The surface covered by this nanobody lay where several β-strands meet neighbouring helices in the target, a thymidylate synthase from Erythrobacteraceae (possibly just one domain of it). It mixed aromatic and aliphatic side chains with acidic ones. All structures and binding outcomes described here were computed, not measured.

Target sequence: MDSETVIARNEDIVAREVGGETVLLDLQGGTYYGLNEVGGRIWAMLETDSHSIAAICDVLETEFDAARGELEADVKALTADLKENGLVSLTG

Starting nanobody: QVQLVESGGGLVQAGGSLRLSCAASGFTSPVWRMEWYRQAPGKEREGGGFADNNGHGTRYADSVKGRFTISRDNAKNTVYLQMNSLKPEDTAVYYCNVRLRLNPYLSENYWGQGTQVTVSA

Structure prediction before any mutation:
């Protein structure tokens, strides 16, 4: 997985914002997930379109006080976990 | 597999006390955040939890601060909520929530079935 990898939401994931956090329910697996503020922002970006990791990091770099290298590492790790749990699909 | 079972709810008069328990099984040794949530009749579940224990300290919503105390017995894998000076507005289904942190941004959430607390005037 690299920064050109494209991420899209899987179908059948219901999301609700609760207290600054995003709660996800996987309707097929019945599992609940929580995303913090940064994770929720990424999830929101995927509502209408897929985005590459690089494009996501471009946005996050302008919105959060974090070094680009750390953002890329964290977004890649998050993306791997989202894919592993069936929440997103990857292309590229 | 993680399982959460709440108990200790019931009917109590205003000013009374109840102690809720959340027994957990299937835990491994990750960082756990334990919260109590409640859902009043006809309302949405309160967001962000009203009492929280993240292994380093406790946090309470203003509505319960000073009246409710969360505690943890790691030997029994059990979380407690001591509720004192109960008011009719505390009437709700109380849920235990445990979070398994997968990474800094993402957690798995485990919920108990809920226990009813009813506070009569």
């Amino acid at each position: 997985m690299d920064s050109e990898t494209v991420i899209a939401r899987n179908e059948d994931i219901v999301a609700r914002e609760v207290g600054g956090e995003t709660v996800l329910l996987d309707l097929q697996g019945g599992t609940y997930y929580g995303l913090n503020e940064v994770g929720g922002r990424i999830w929101a970006m995927l509502e209408t379109d897929s985005h590459s990791i690089a494009a996501i990091c471009d946005v996050l770099e302008t919105e959060f006080d974090a070094a680009r290298g750390e953002l890329e590492a964290d977004v890649k790790a998050l993306t791997a976990d989202l894919k592993e749990n069936g929440l997103v699909s990857l292309t590229g | 597999q993680v399982q959460l079972v709440e108990s200790g709810g019931g009917l109590v008069q205003a000013g009374g006390s109840l102690r809720l328990s959340c027994a957990a099984s299937g835990f491994t040794s990750p960082v756990w955040r334990m919260e109590w949530y409640r859902q009043a009749p006809g309302k949405e579940r309160e967001g962000g939890g009203f009492a929280d224990n993240n292994g380093h300290g406790t946090r309470y919503a203003d509505s319960v601060k000073g009246r409710f105390t969360i505690s943890r017995d790691n030997a029994k894998n059990t979380v407690y909520l001591q509720m004192n000076s109960l008011k009719p507005e505390d009437t709700a289904v109380y849920y235990c929530n445990v979070r398994l942190r997968l990474n800094p941004y993402l957690s798995e959430n485990y919920w108990g079935q809920g226990t009813q607390v009813t506070v009569s005037a």

Numbering runs sequentially along each chain, without an antibody scheme. All mutations were in the binder, and each mutant was built on and compared with the best design so far, called the reference.

## P104S

P104 sat in CDR3, its contacts unknown because the starting design could not be placed reliably. Predicted binding was enhanced by P104S, and this mutant became the reference. S104 made a backbone hydrogen bond to target N36. Proline lacks an amide hydrogen and restricts the backbone, so removing it may have let the loop settle.

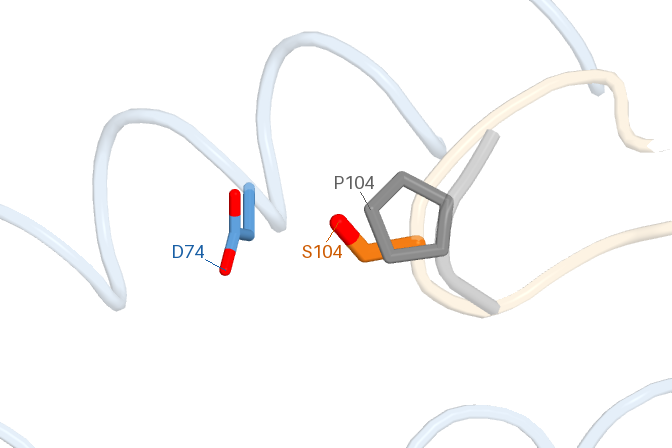
P104S near target D74, with the old side chain gray, the new one orange and target residues blue. Dashes in these pictures mark polar contacts in a single prediction; the text counts only contacts that most of the models share.

## L102W/Y105T

In CDR3, L102 grazed target Y33, D81 and N85, while Y105 paired backbones with target N36 and lay against N36, V38, G39, I42, D74 and L78. The L102W/Y105T mutant was predicted to bind far worse. It had no reliable pose, plausibly because threonine could not fill the ring's space, although the tryptophan may also have hurt.

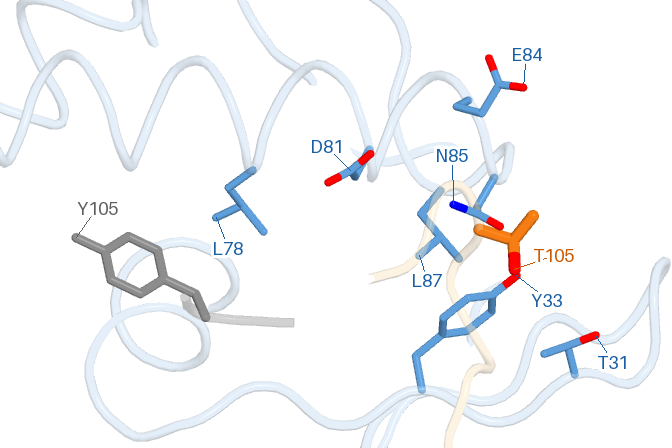
Y105T overlaid on the reference pose, with target Y33, L78, D81 and N85.

## N103W

N103, also in CDR3, rested on target L78 and hydrogen-bonded to D81. Following N103W, the target was expected to be bound far more weakly than by the reference. No convincing complex emerged, and the indole was probably too large for this small polar position.

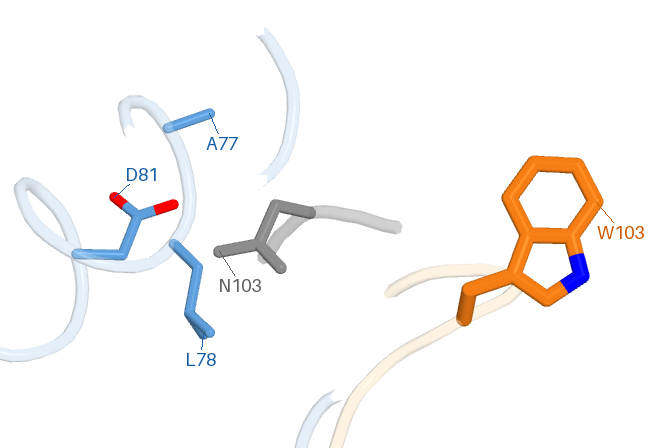
N103W overlaid on the reference pose, with target A77, L78 and D81.

## N103A/L106S/N109D

Along CDR3, N103 bonded to target D81, L106 nestled among target Y33, L35, L78, D81 and L82, and N109 touched target Y32 and paired with its backbone. Carrying N103A/L106S/N109D, the binder was severely impaired in modelled binding. Its placement was uncertain. Losing the leucine's hydrophobic packing seemed a likely cause, but the mutations were not separated.

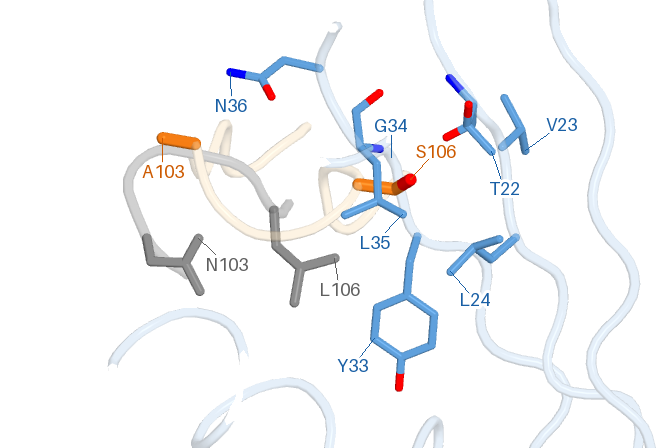
L106S and N103A overlaid on the reference pose, with target V23, Y33, L35 and N36.

## Y105A

Y105A removed the ring lying against the target's helical residues V38, G39, I42, D74 and L78. Computed binding was greatly diminished. No trustworthy pose remained, and since alanine can still make a backbone hydrogen bond, the side chain itself appeared to matter.

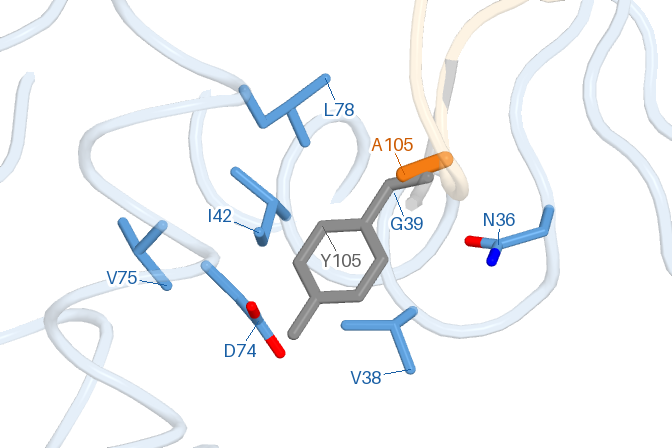
Y105A with target N36, V38, I42, D74 and L78.

## N103R/Y105D

N103R/Y105D put charges in place of the asparagine bonded to target D81 and the ring beside target D74. This mutant bound far worse in the prediction. It could not be positioned with confidence. Aspartate may have been repelled by target D74, and arginine may have been too long despite its complementary charge.

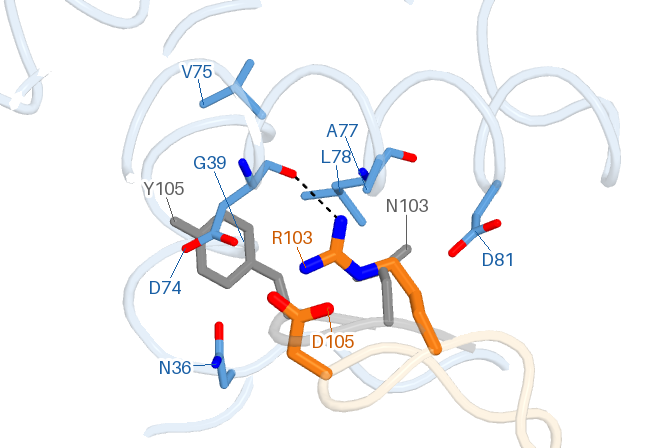
Y105D and N103R with target N36, D74, L78 and D81.

## N103F

N103F replaced the amide touching target L78 and D81 with a plain ring. Afterwards, the target was predicted to be held much less well than by the reference. The complex was poorly defined. As with tryptophan, extra bulk and loss of the amide's hydrogen bond were the likely problems.

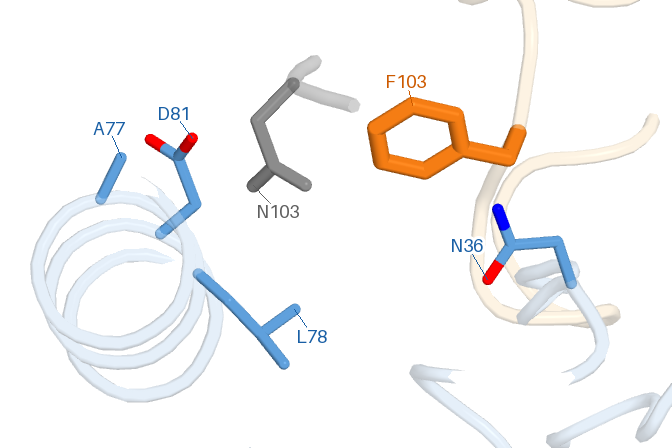
N103F overlaid on the reference pose, with target N36, A77, L78 and D81.

## L102H/E108V

L102 only brushed the target, and E108, further along CDR3, leaned on target Y33. With L102H/E108V, the binder was heavily impaired in computed binding. There was no dependable pose, and the modest contacts of the old residues did not explain so large a loss.

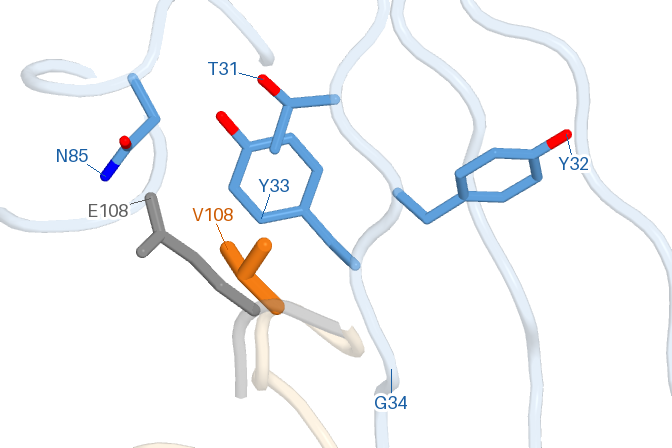
E108V overlaid on the reference pose, with target T31, Y33 and N85.

## E108R

E108R reversed the charge of the side chain beside target Y33. Predicted binding was enhanced, and the mutation was carried forward. R108 lay against target T31 and Y33 and hydrogen-bonded to N85, while binder Y105 gained contact with target V75. Arginine's reach probably helped, and its charge may have suited this acidic target.

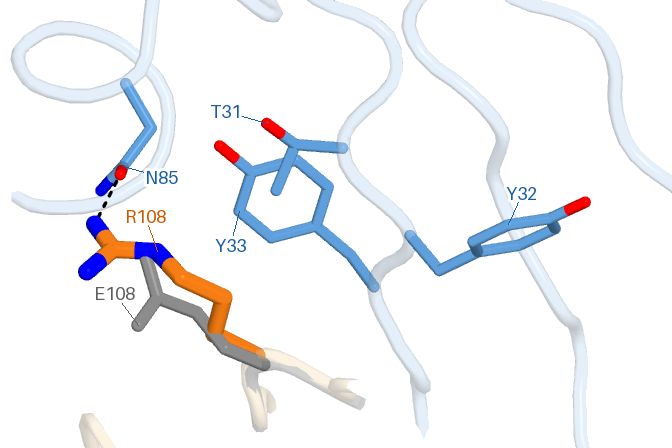
E108R with target T31, Y32, Y33 and N85.

## L102N/R108N/N109T

In the new reference, L102 skimmed target D81 and N85, R108 engaged target T31, Y33 and N85, and N109 paired with target Y32. The L102N/R108N/N109T mutant was modelled as binding far worse. It found no credible placement. Shortening the arginine may have cost packing, though any of the mutations could have contributed.

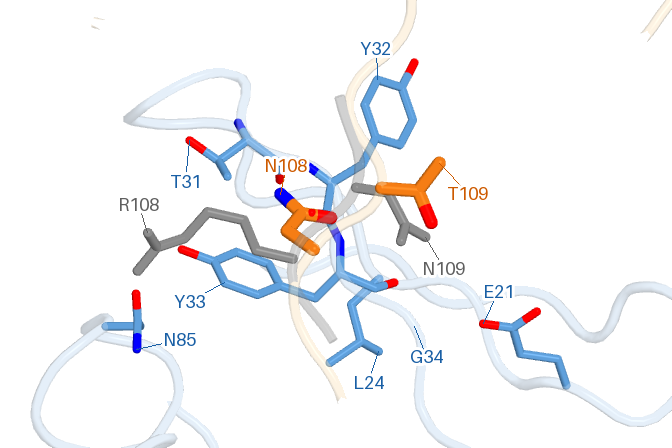
R108N and N109T overlaid on the reference pose, with target T31, Y32, Y33 and N85.

## Y105F

Y105F removed only the hydroxyl from the ring contacting target N36, V38, G39, I42, D74, V75 and L78. Following this change, the target was expected to be bound far worse than by the reference. The pose became unreliable. The contacts did not explain why, since no hydrogen bond had been seen for that hydroxyl.

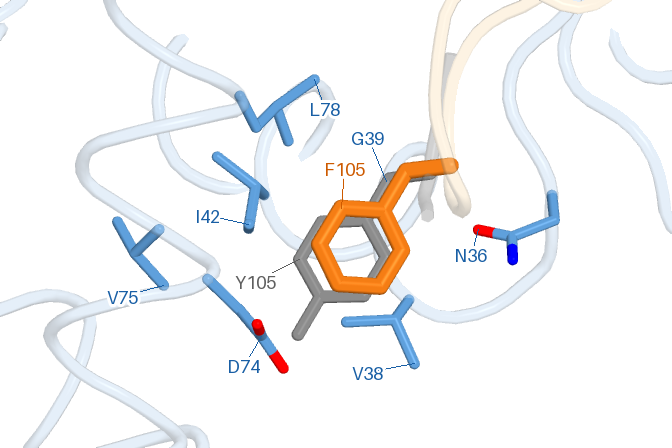
Y105F with target N36, V38, I42, D74, V75 and L78.

## S104H/S107F/R108T

The CDR3 serines S104 and S107 made backbone hydrogen bonds to target N36 and G34 respectively, and R108 reached target T31, Y33 and N85. Carrying S104H/S107F/R108T, the binder was greatly impaired in predicted binding. No clear arrangement was found. Larger residues may have crowded the backbone pairing, or threonine may have lacked arginine's reach.

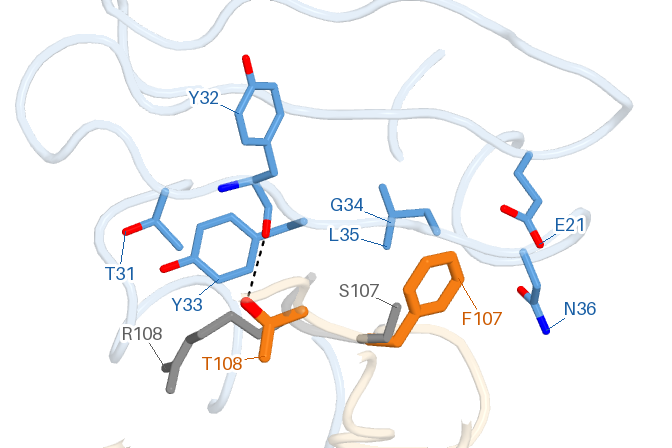
S107F and R108T with target E21, T31, Y33, G34 and N36.

## N103V/N109Y

N103V/N109Y replaced the asparagine touching target A77, L78 and D81 and the one paired with target Y32. Modelled binding was sharply diminished. The new contacts could not be trusted, but valine's side chain cannot hydrogen-bond to target D81, which offered one explanation. The tyrosine's share was unknown.

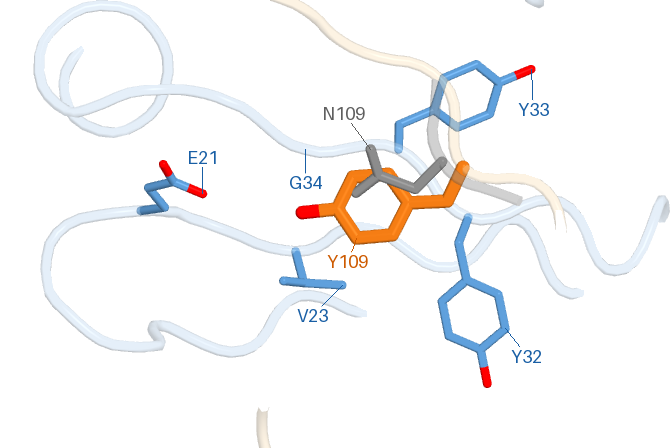
N109Y with target E21, V23, Y32, Y33 and G34.

## Y105F/S107N/N109M

Y105, S107 and N109 paired backbones with target N36, G34 and Y32 respectively. The Y105F/S107N/N109M mutant was predicted to bind better and became the reference.

Those backbone bonds all survived. N107 added hydrogen bonds to target E21 and the G34 backbone, and M109 spread over target V23, Y32 and Y33. F105 kept target N36, V38, D74 and L78 but lost G39, I42 and V75, while binder L102 settled onto target Y33. Because Y105F alone had fared so badly, the gains at 107, 109 or both probably compensated for it.

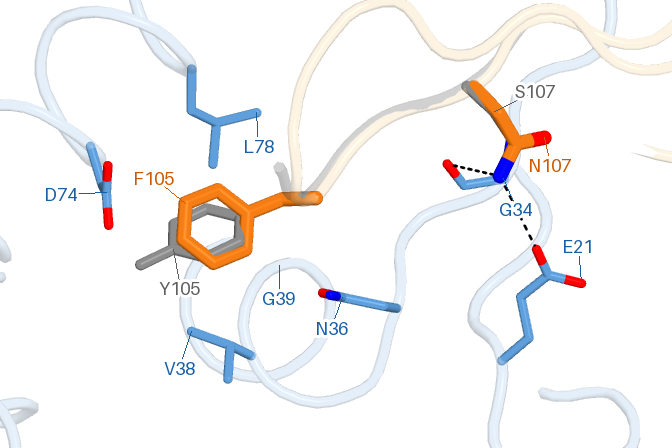
Y105F and S107N with target E21, G34, N36, V38, D74 and L78.

## N107K

N107K exchanged the amide bridging target E21 and G34 for a long, positive side chain. The target was then expected to be bound far less well than by the reference. No reliable complex formed in the model. Lysine might have paired with target E21, but presumably could not reproduce the short bridge to the backbone.

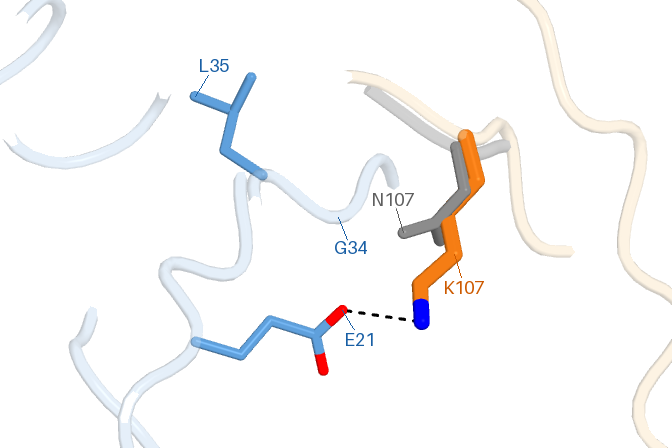
N107K with target E21, G34 and L35.

## S29I/L100I

Neither S29 in CDR1 nor L100 in CDR3 touched the target consistently. With S29I/L100I, the binder was improved in computed binding, and both mutations were kept. The isoleucines made no lasting contact either, while R108 lost its bond to target N85 and M109 its contact with target Y33. The interface did not explain the gain, though an effect on loop shape was possible.

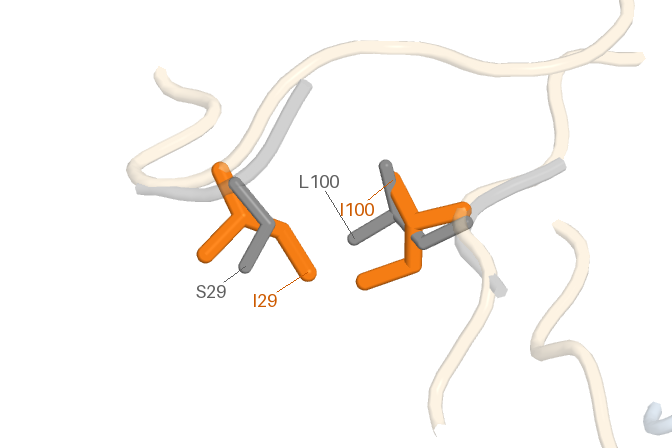
S29I and L100I, with no target residue close enough to draw.

## N103S/N107S/M109F

N103 touched target L78 and D81, N107 bridged target E21 and G34, and M109 covered target V23 and Y32. Predicted binding was greatly diminished by N103S/N107S/M109F, so the reference stood.

S103 kept the bond to target D81, but both it and binder L106 lost target L78. S107 retained only its backbone pairing with target G34. F109 added contact with target Y33 and G34, apparently too little to offset those losses.

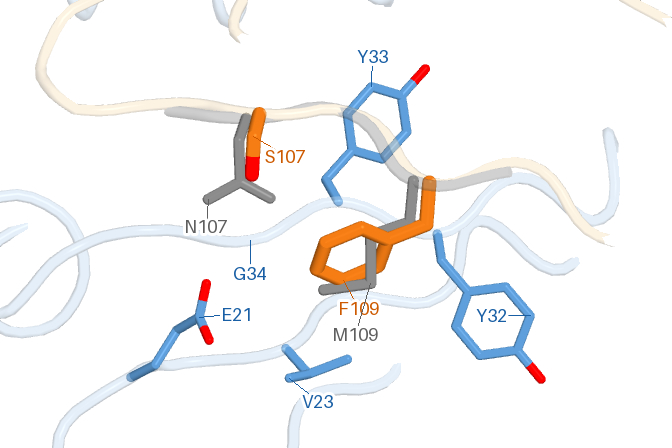
M109F and N107S with target E21, V23, Y32, Y33 and G34.

## What the target wanted

The best design was S29I/L100I/P104S/Y105F/S107N/E108R/N109M. It was predicted to bind far better than the start, with moderate confidence in its interface.

Final sequence: QVQLVESGGGLVQAGGSLRLSCAASGFTIPVWRMEWYRQAPGKEREGGGFADNNGHGTRYADSVKGRFTISRDNAKNTVYLQMNSLKPEDTAVYYCNVRIRLNSFLNRMYWGQGTQVTVSA

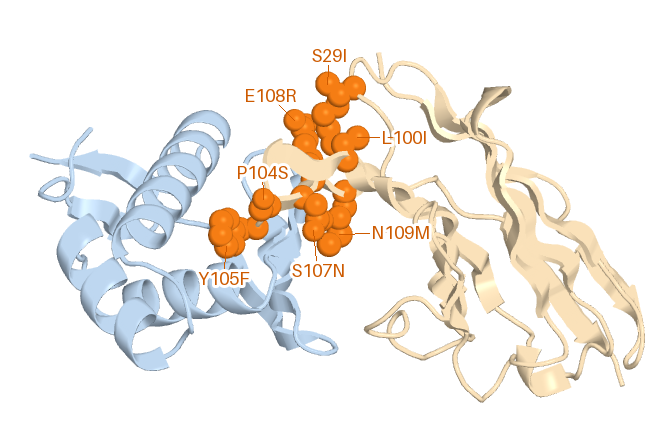
The whole final complex, with the target pale blue, the binder pale orange and side chains that differ from the start as orange spheres.

The predictions favored a CDR3 running alongside the target's strand, with binder positions 105, 107 and 109 pairing backbones with target N36, G34 and Y32. Hydrophobic packing came from an aromatic ring at 105 against the helices, L106 between strand and helix, and M109 over target V23 and Y32. Binder L102 and framework W111 rested on target Y33 and Y32 respectively, and binder R99 formed a salt bridge with target E21.

At the polar positions, the models preferred asparagine at 103 for target D81, serine over proline at 104, asparagine at 107 for target E21 and G34, and arginine over glutamate at 108. They disfavored large aromatics at 103, alanine at 105 and lysine at 107, and accepted phenylalanine at 105 only alongside S107N/N109M. Preferences at 102, 106 and 109 were less certain, because those positions never changed alone.